Q: The target is the elongation factor G-binding protein C-terminal treble-clef zinc-finger domain-containing protein from Mycobacteriales, possibly just one domain of it.

Target sequence: MNKYSQKQILDAFRGATRSEVKKVTFPLDFDDVDFDRREFYGWRDRKMPRRAYIVVEHDDELVALILNRAEAKPSRRAMCAWCRDVDLSEEAVLYTVRRGGSNGRRGDTLGTLVCSGFSCSKHARKLPPAFHKGTDLKAIREEQVAGLRQRVHSFVAEVLSTED

Starting binder: MKRIFILELDFKDKNGKEKRAKIEAEVISELVDGGTPIHVRFRKDNKEASDSIVDKAVAELLKKILNQ

Here is the predicted structure of the unmutated complex.
């Protein structure tokens, strides 16, 4: 995705109060983030241990969301719903977000099991653990990255939706 | 595959009064080699219930689904 400043990201938050946006912290290495190899950028807050954020280009707009990390730990059978990496080296945890519009006012909340550190773009670019001679590995990787992009966009669309 | 769970949880409102919320959790899961991707919708019948009651619902749900 394109490179964005902290200010651009802060201005892109949806479904967040001004107080919540004021409390957002960025990683100390934010200036080193390689946006070019990311379908979205996600990070955990430095001060609030269960607070996290994602930012993504959605329908030609920048969208930023506040997420909350569940404290319950999933079993090792858990899979990231976004990258779907079968050999995941990172914990998958449940992140929750409030839906926008009338659903948000009624307290509707979405949850999804995803990579705890949001390294989904890295995991989607991994070669499969087993392959046959003649397998088109570039095509498989491109399909995995496209699948990640589609599932992240579907999640963002559901968060922004005012209807079920 | 969709599964619906009804969770009843106690919470305190802004005035500290004990109240009860019914939380409907719609769980969408798939059978995939190597793991179980999970997506959940939580709908609560009382909008005064805060994020803390969602955390309780998540913990209870994960025990039922992932054998934590």
């Amino acid at each position: 995705m394109n490179k964005y400043s902290q200010k651009q990201i802060l201005d892109a938050f949806r479904g967040a109060t001004r107080s919540e946006v004021k409390k957002v912290t960025f990683p100390l290495d934010f200036d080193d983030v390689d946006f070019d190899r990311r379908e979205f950028y996600g990070w955990r807050d430095r001060k609030m241990p269960r607070r996290a954020y994602i930012v993504v280009e959605h329908d030609d707009e920048l969208v930023a969301l506040i997420l909350n990390r569940a404290e319950a730990k999933p079993s090792r059978r858990a899979m990231c719903a976004w990258c779907r990496d079968v050999d995941l080296s990172e914990e998958a945890v449940l992140y929750t977000v409030r839906r926008g519009g009338s659903n948000g006012r009624r307290g509707d909340t979405l949850g999804t099991l995803v990579c705890s550190g949001f390294s989904c773009s890295k995991h989607a670019r991994k070669l499969p653990p087993a392959f046959h001679k003649g397998t088109d590995l570039k095509a498989i990787r491109e399909e995995q990255v496209a699948g990640l992009r589609q599932r992240v966009h579907s999640f963002v669309a559901e968060v922004l939706s005012t209807e079920d | 595959m969709k599964r619906i769970f009804i969770l009843e949880l106690d919470f305190k409102d802004k005035n500290g009064k004990e109240k009860r919320a019914k939380i409907e959790a719609e769980v969408i899961s798939e059978l995939v080699d190597g793991g179980t991707p999970i997506h959940v919708r939580f709908r609560k019948d009382n909008k005064e219930a805060s994020d803390s009651i969602v955390d309780k619902a998540v913990a209870e749900l994960l025990k039922k689904i992932l054998n934590q």

A: Every structure and binding outcome here comes from computation, and none is measured.

Q: How does a design with tryptophan in place of the binder's Glu30 compare in affinity with the reference, our best binder so far?

A: It is predicted to match the reference closely. Glu30, on the second strand, forms a salt bridge with the target's Arg84, which tryptophan only grazes. The charge pair seems dispensable, and the starting binder remains the reference.

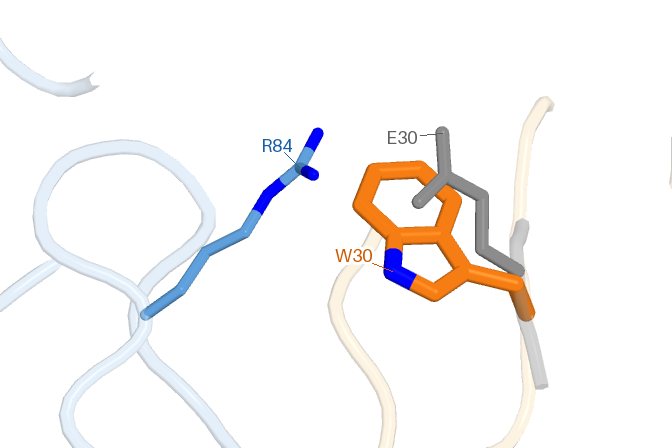
Tryptophan (orange) in place of Glu30 (gray), with the target's Arg84 (blue). Here and below, any dashes link polar atoms that lie close in one sampled model; a bond that most other predictions lack is treated as absent in the text.

Q: Is the binder improved by alanine in place of Glu30?

A: It appears not; predicted binding hardly changes. The bridge to the target's Arg84 goes again. With large and small replacements both tolerated, this position probably contributes little.

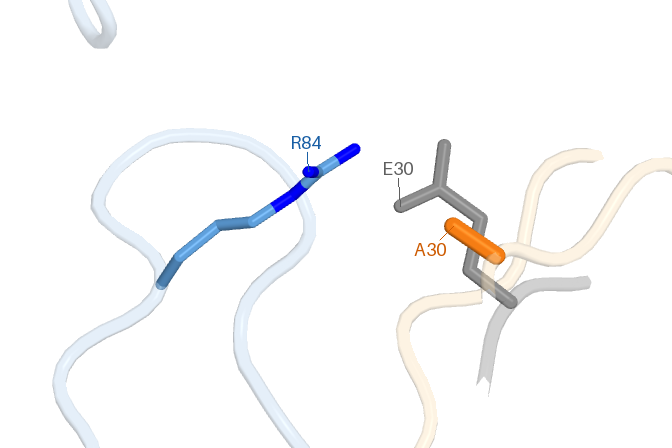
Alanine in place of Glu30, with the target's Arg84.

Q: Are methionine in place of Lys47 and aspartate in place of Gln68 favourable?

A: They are predicted to be neutral together. In its loop, methionine rests on the target's Arg106 as lysine does, and also reaches Gly107. At the binder's tail, neither glutamine nor aspartate makes a lasting contact.

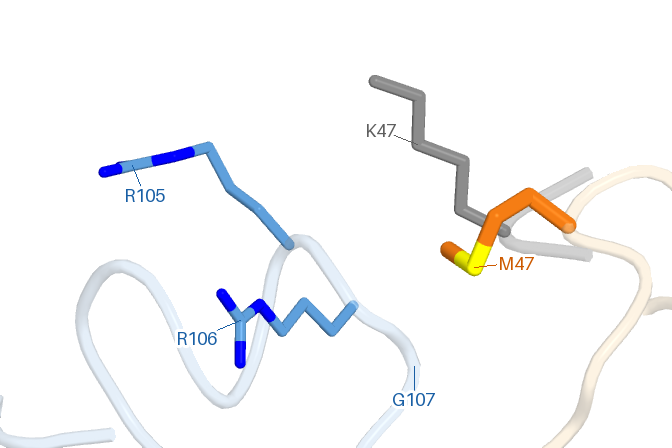
Methionine in place of Lys47, with the target's Arg105, Arg106 and Gly107.

Q: Do phenylalanine in place of Glu30 and lysine in place of Leu62 leave affinity intact?

A: No, predicted affinity drops. Phenylalanine gives up the target's Arg84, while lysine, on the helix, trades packing on the target's Ala72 for a hydrogen bond to the Lys73 backbone. The binder shifts, and its Val32 and Pro37 leave the target's Met79. Given the earlier tolerance at position 30, lysine is the likelier cause, though it is not tested alone.

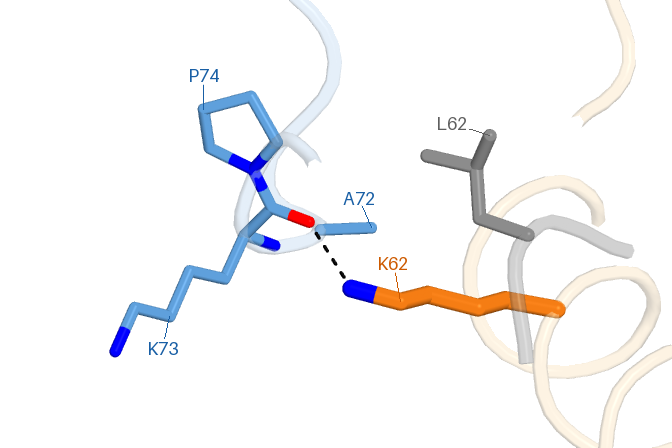
Lysine in place of Leu62, with the target's Ala72, Lys73 and Pro74.

Q: Is glycine in place of Pro37 likely to make the binder stickier?

A: Yes, it is predicted to be stickier, and this design becomes the reference. Proline, on the third strand, packs against the target's Met79 and Ala81. Glycine only brushes Met79 and Leu113, but the binder's Asp33 now meets the target's Val86. Removing the rigid ring may let this strand, which pairs with a target strand, settle more comfortably.

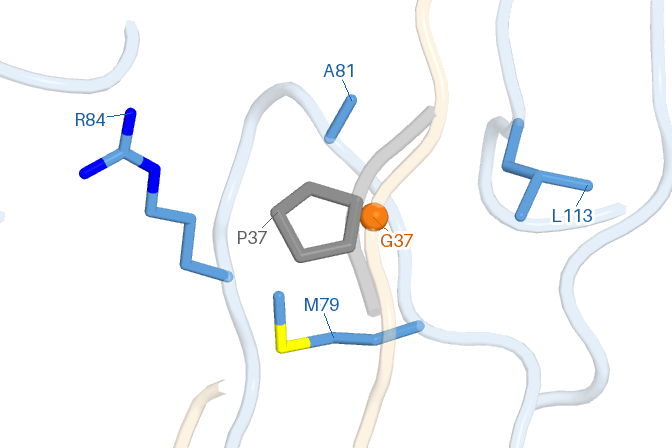
Glycine in place of Pro37, with the target's Met79, Ala81, Arg84 and Leu113.

Q: How does a design with isoleucine in place of Phe42 and proline in place of Val58 compare?

A: It is predicted to fall far short, with no reliable bound arrangement. In the reference, Phe42 packs on the target's Thr109 and pairs with its backbone, while Val58 sits against the target's Ala70 and Leu94. Proline lacks the amide hydrogen a helix needs, so it may disrupt the fold, but either swap could contribute.

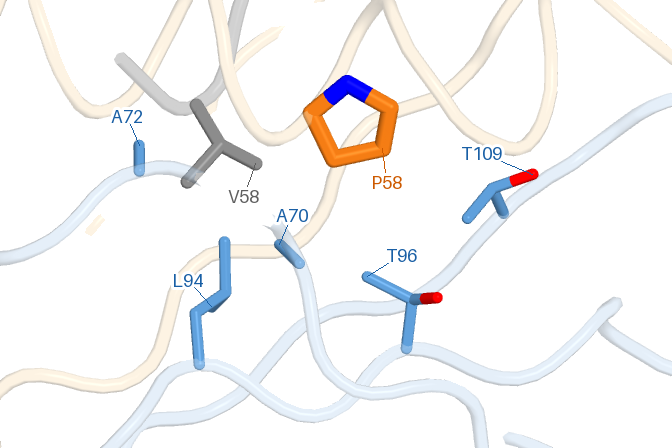
Proline in place of Val58, with the target's Ala70, Ala72, Leu94, Thr96 and Thr109.

Q: Is the binder improved by methionine in place of Phe42 and alanine in place of Lys44?

A: It appears not; the prediction is about the same. Methionine keeps both the backbone pairing and the packing with the target's Thr109, so an aromatic ring seems unnecessary. Further along the strand, alanine loses most of lysine's contact with the target's Gly107.

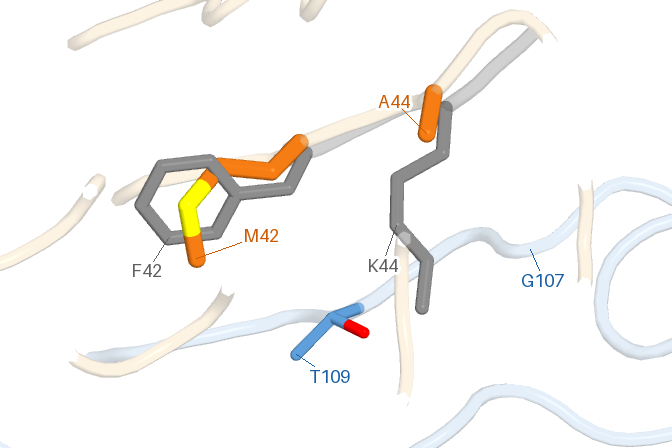
Methionine in place of Phe42 and alanine in place of Lys44, with the target's Gly107 and Thr109.

Q: Is lysine in place of Val32 a favourable swap?

A: No, it is predicted to be strongly unfavourable. Valine, on the second strand, packs on the target's Met79, whereas lysine finds no stable partner. The binder's Glu30, Asp33 and Thr36 also lose contacts with the target's Arg84, Val86 and Arg77, respectively. In this design, the swap seems to loosen that whole edge.

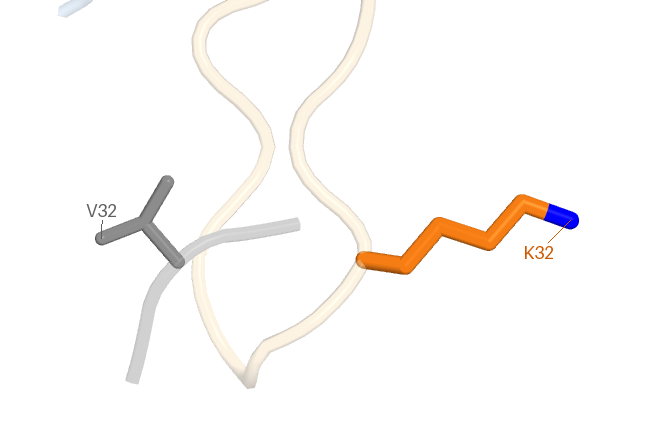
Lysine in place of Val32, with the old binder laid onto the new pose and no target residue near enough to draw.

Q: Do tryptophan in place of Val40 and methionine in place of Leu62 leave affinity intact?

A: No, predicted affinity drops sharply, and no convincing complex emerges. In the reference, Val40 pairs with and lies against the target's Gly111, while Leu62 packs on its Ala72. Tryptophan may be too bulky for the middle of the paired strand, although methionine cannot be cleared.

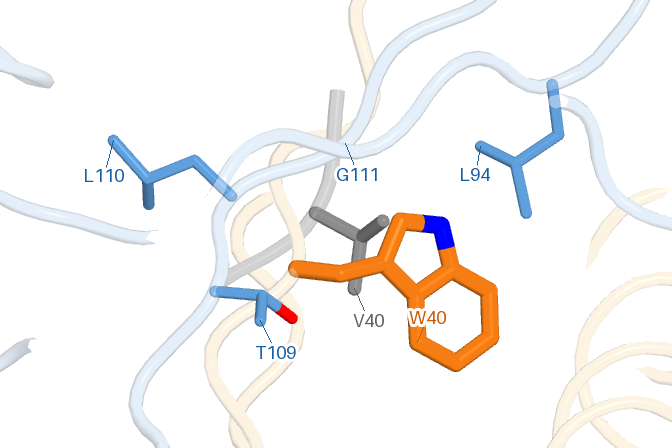
Tryptophan in place of Val40, with the target's Leu94, Thr109, Leu110 and Gly111.

Q: Are glutamine in place of Gly35 and lysine in place of Arg43 likely to make the binder stickier?

A: Yes, likely stickier by prediction, and both carry into the new reference. At the start of the third strand, glutamine packs against the target's Arg77, Met79, Val86 and Leu88, a patch glycine hardly reaches. The binder's Val32 gains the target's Val86 too. Lysine gives up arginine's salt bridges to the target's Asp108 and Asp164, but also its closeness to the positive Arg106. The added packing is a plausible explanation, though the swaps are not separated.

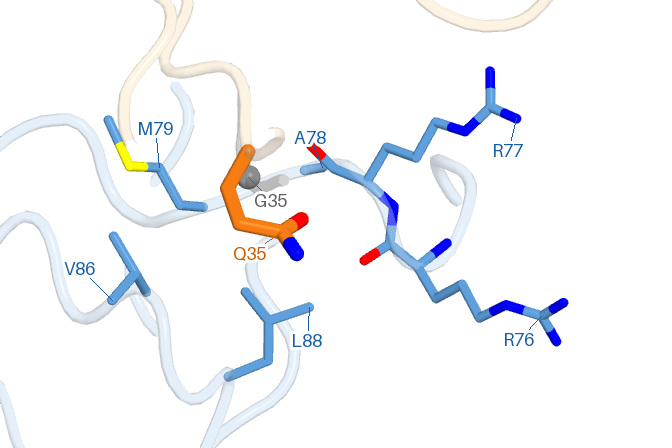
Glutamine in place of Gly35, with the target's Arg77, Met79, Val86 and Leu88.

Q: How does a design with proline in place of Asp10 and methionine in place of Ile38 compare?

A: It is predicted to outperform the reference and replaces it, with both swaps kept. Position 10, on the first strand, has no lasting target contact either way. Methionine, like isoleucine, packs on the target's Leu113 and hydrogen-bonds through its backbone to Thr112 and Leu113. These unchanged contacts do not explain the gain. Elsewhere, the binder's Leu62 picks up the target's Ala72 and its Gln68 bonds to the target's Ser75 backbone, suggesting a subtle reseating.

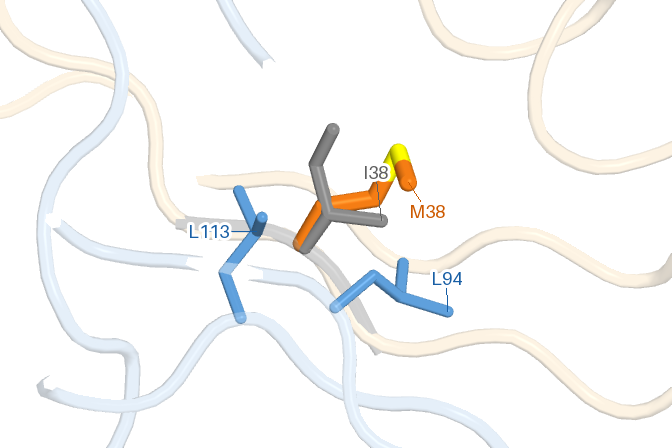
Methionine in place of Ile38, with the target's Leu94 and Leu113.

Q: Is the binder improved by valine in place of Leu62 and arginine in place of Gln68?

A: It appears not; predicted binding worsens greatly. The shorter valine keeps the target's Ala72 but loses Pro74. Gln68 by now packs on the target's Pro74 and Ser75 and bonds to the backbone of Lys73 and Ser75, all of which arginine forfeits. Both swaps seem to loosen the hold on one target loop.

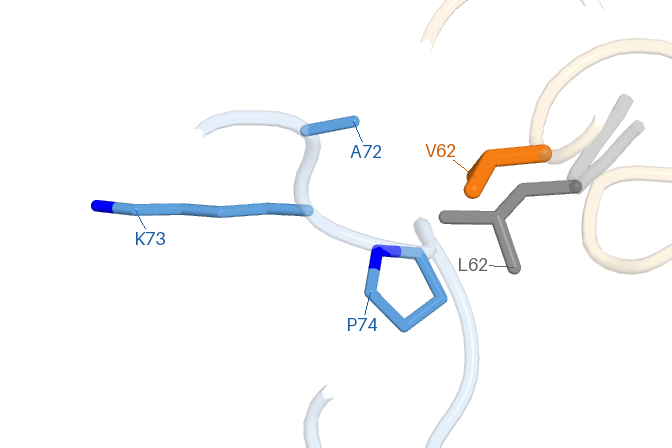
Valine in place of Leu62, with the target's Ala72, Lys73 and Pro74.

Q: Are proline in place of Gln35 and proline in place of Gly37 favourable?

A: No, they are predicted to be very unfavourable. Proline at 35 touches the target's Ala78 and Leu88 but loses Met79 and Val86. Proline at 37 packs on the target's Met79, Ala81 and Arg84, yet the binder's Val32 and Asp33 lose their packing. As before, stiffening this stretch seems to cost more than the ring's contacts repay.

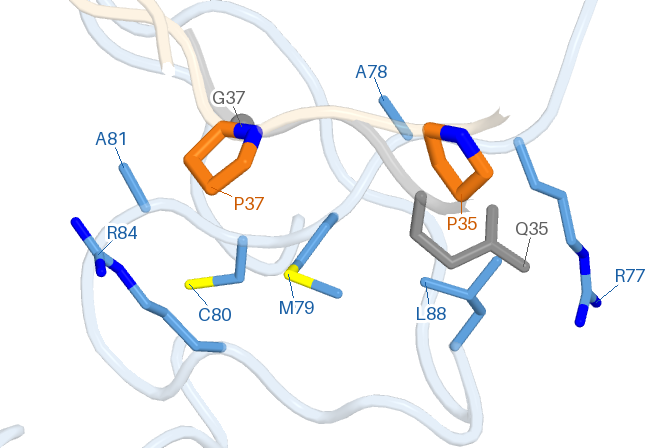
Prolines in place of Gln35 and Gly37, with the target's Ala78, Met79, Ala81, Arg84 and Leu88.

Q: Do glutamate in place of Lys44 and isoleucine in place of Asp55 leave affinity intact?

A: No, predicted affinity falls steeply. Position 44 only skims the target either way. Asp55, on the helix, forms a salt bridge with the target's Arg50 and a hydrogen bond to its Glu71 backbone, while isoleucine merely packs on Glu71. Losing that polar anchor probably outweighs relief from Glu71's negative charge, though the charge reversal at 44 may also matter.

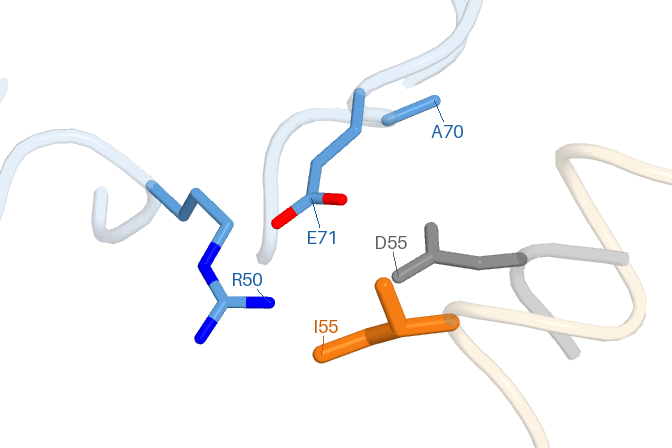
Isoleucine in place of Asp55, with the target's Arg50, Ala70 and Glu71.

Q: Are lysine in place of Val32 and proline in place of Lys47 likely to make the binder stickier?

A: No, predicted binding is essentially unchanged. This time lysine keeps valine's packing on the target's Met79 and Val86 and bonds to the Arg84 backbone, despite their like charges. Position 47 makes no steady contact before or after. Lysine's effect evidently depends on context; perhaps Gln35 now steadies this edge.

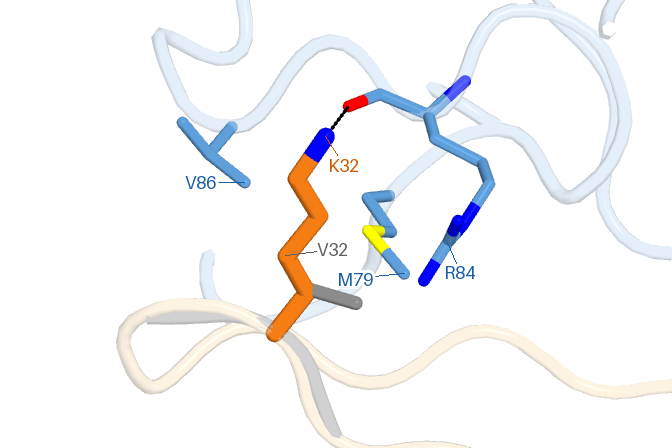
Lysine in place of Val32, with the target's Met79, Arg84 and Val86.

Q: How does a design with asparagine in place of Asp33 and arginine in place of Lys43 compare?

A: It closely matches the reference in predicted affinity. Asparagine, in a loop, packs on the target's Val86 just as aspartate does. Arginine regains a salt bridge to the target's Asp108 but approaches its positive Arg99, and these may cancel. This also hints that Gln35 accounts for the gain made alongside Lys43.

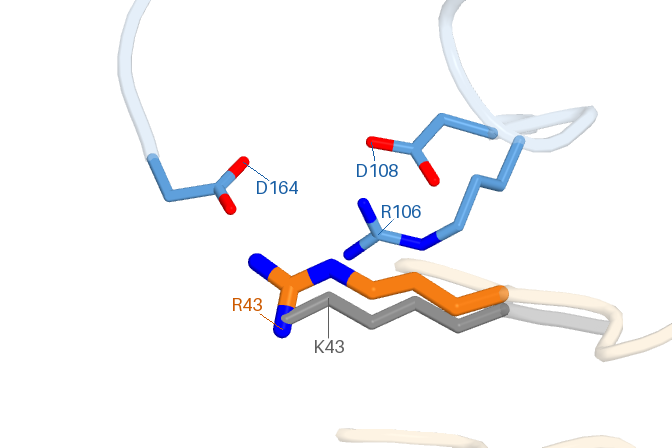
Arginine in place of Lys43, with the target's Arg106, Asp108 and Asp164.

Q: Is the binder improved by asparagine in place of His39 and phenylalanine in place of Leu66?

A: It appears not; predicted binding stays level. On the third strand, histidine packs on the target's Phe155 and bonds to Glu158 and the Gly111 backbone, whereas asparagine bonds only to Thr112. On the helix, phenylalanine extends leucine's contact with the target's Pro74 to Arg76, Ala78 and Leu113. A gain may be masking a loss.

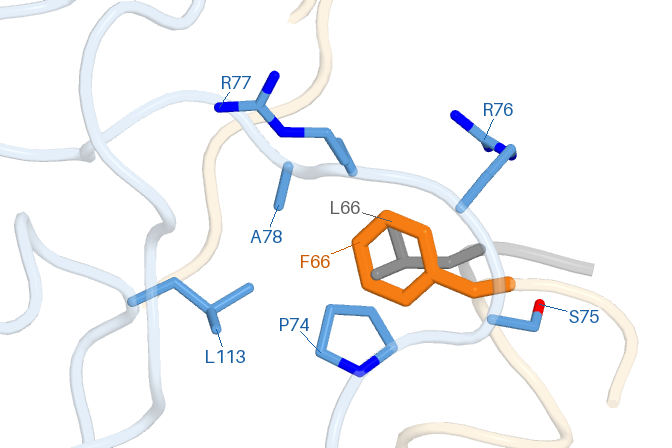
Phenylalanine in place of Leu66, with the target's Pro74, Ser75, Arg76, Ala78 and Leu113.

Q: Is tryptophan in place of Gln68 favourable?

A: No, it is predicted to be highly unfavourable. Tryptophan packs on the target's Pro74 and Leu113 but loses glutamine's hydrogen bonds to the Lys73 and Ser75 backbone. The binder's Val32 and Asp33 also leave the target's Val86. Once the tail is engaged, extra bulk seems a poor substitute for those bonds.

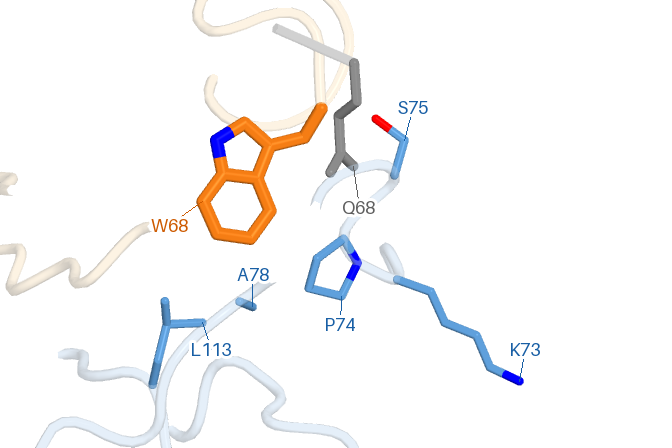
Tryptophan in place of Gln68, with the target's Lys73, Pro74, Ser75 and Leu113.

Q: Which design is best overall?

A: It is the one carrying Pro10, Gln35, Gly37, Met38 and Lys43, predicted to bind far better than the start, with a confidently modelled interface.

Final binder: MKRIFILELPFKDKNGKEKRAKIEAEVISELVDGQTGMHVRFKKDNKEASDSIVDKAVAELLKKILNQ

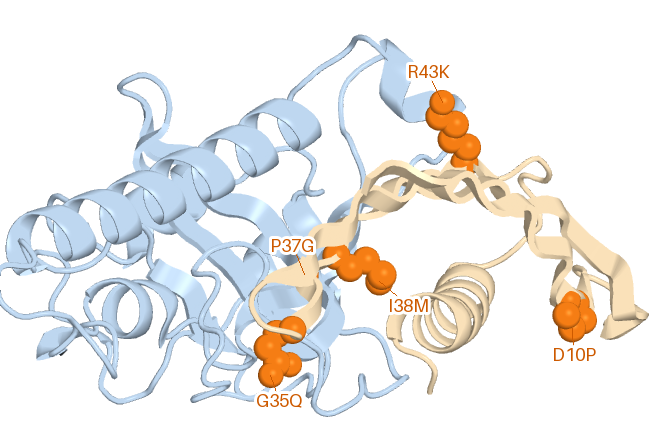
The final complex, with the target pale blue, the binder pale orange and side chains that differ from the start as orange spheres.

Q: What does this target want from a binder?

A: The predictions favour a strand whose backbone, at binder positions 38, 40 and 42, pairs with the target's Leu113, Gly111 and Thr109. The best design has methionine at 38, a compact valine at 40 and phenylalanine at 42, where methionine also serves. Just before that stretch, they favour glycine at 37 and glutamine at 35, which joins Val32 on the target's hydrophobic Met79 and Val86.

On the binder's helix, they favour aspartate at 55 facing the target's Arg50, with nonpolar Val58, Leu62 and Leu66 against the target's Ala70, Ala72 and Pro74. At the tail, glutamine at 68 suits the target's loop backbone.

Binder positions 30 and 47 look forgiving, while lysine at 32 is risky. The predictions argue against proline at 37 and tryptophan at 68. Less certainly, because these swaps come in pairs, they also discourage proline at 35 or 58, bulk at 40, arginine at 68, and replacing Asp55 or Leu62.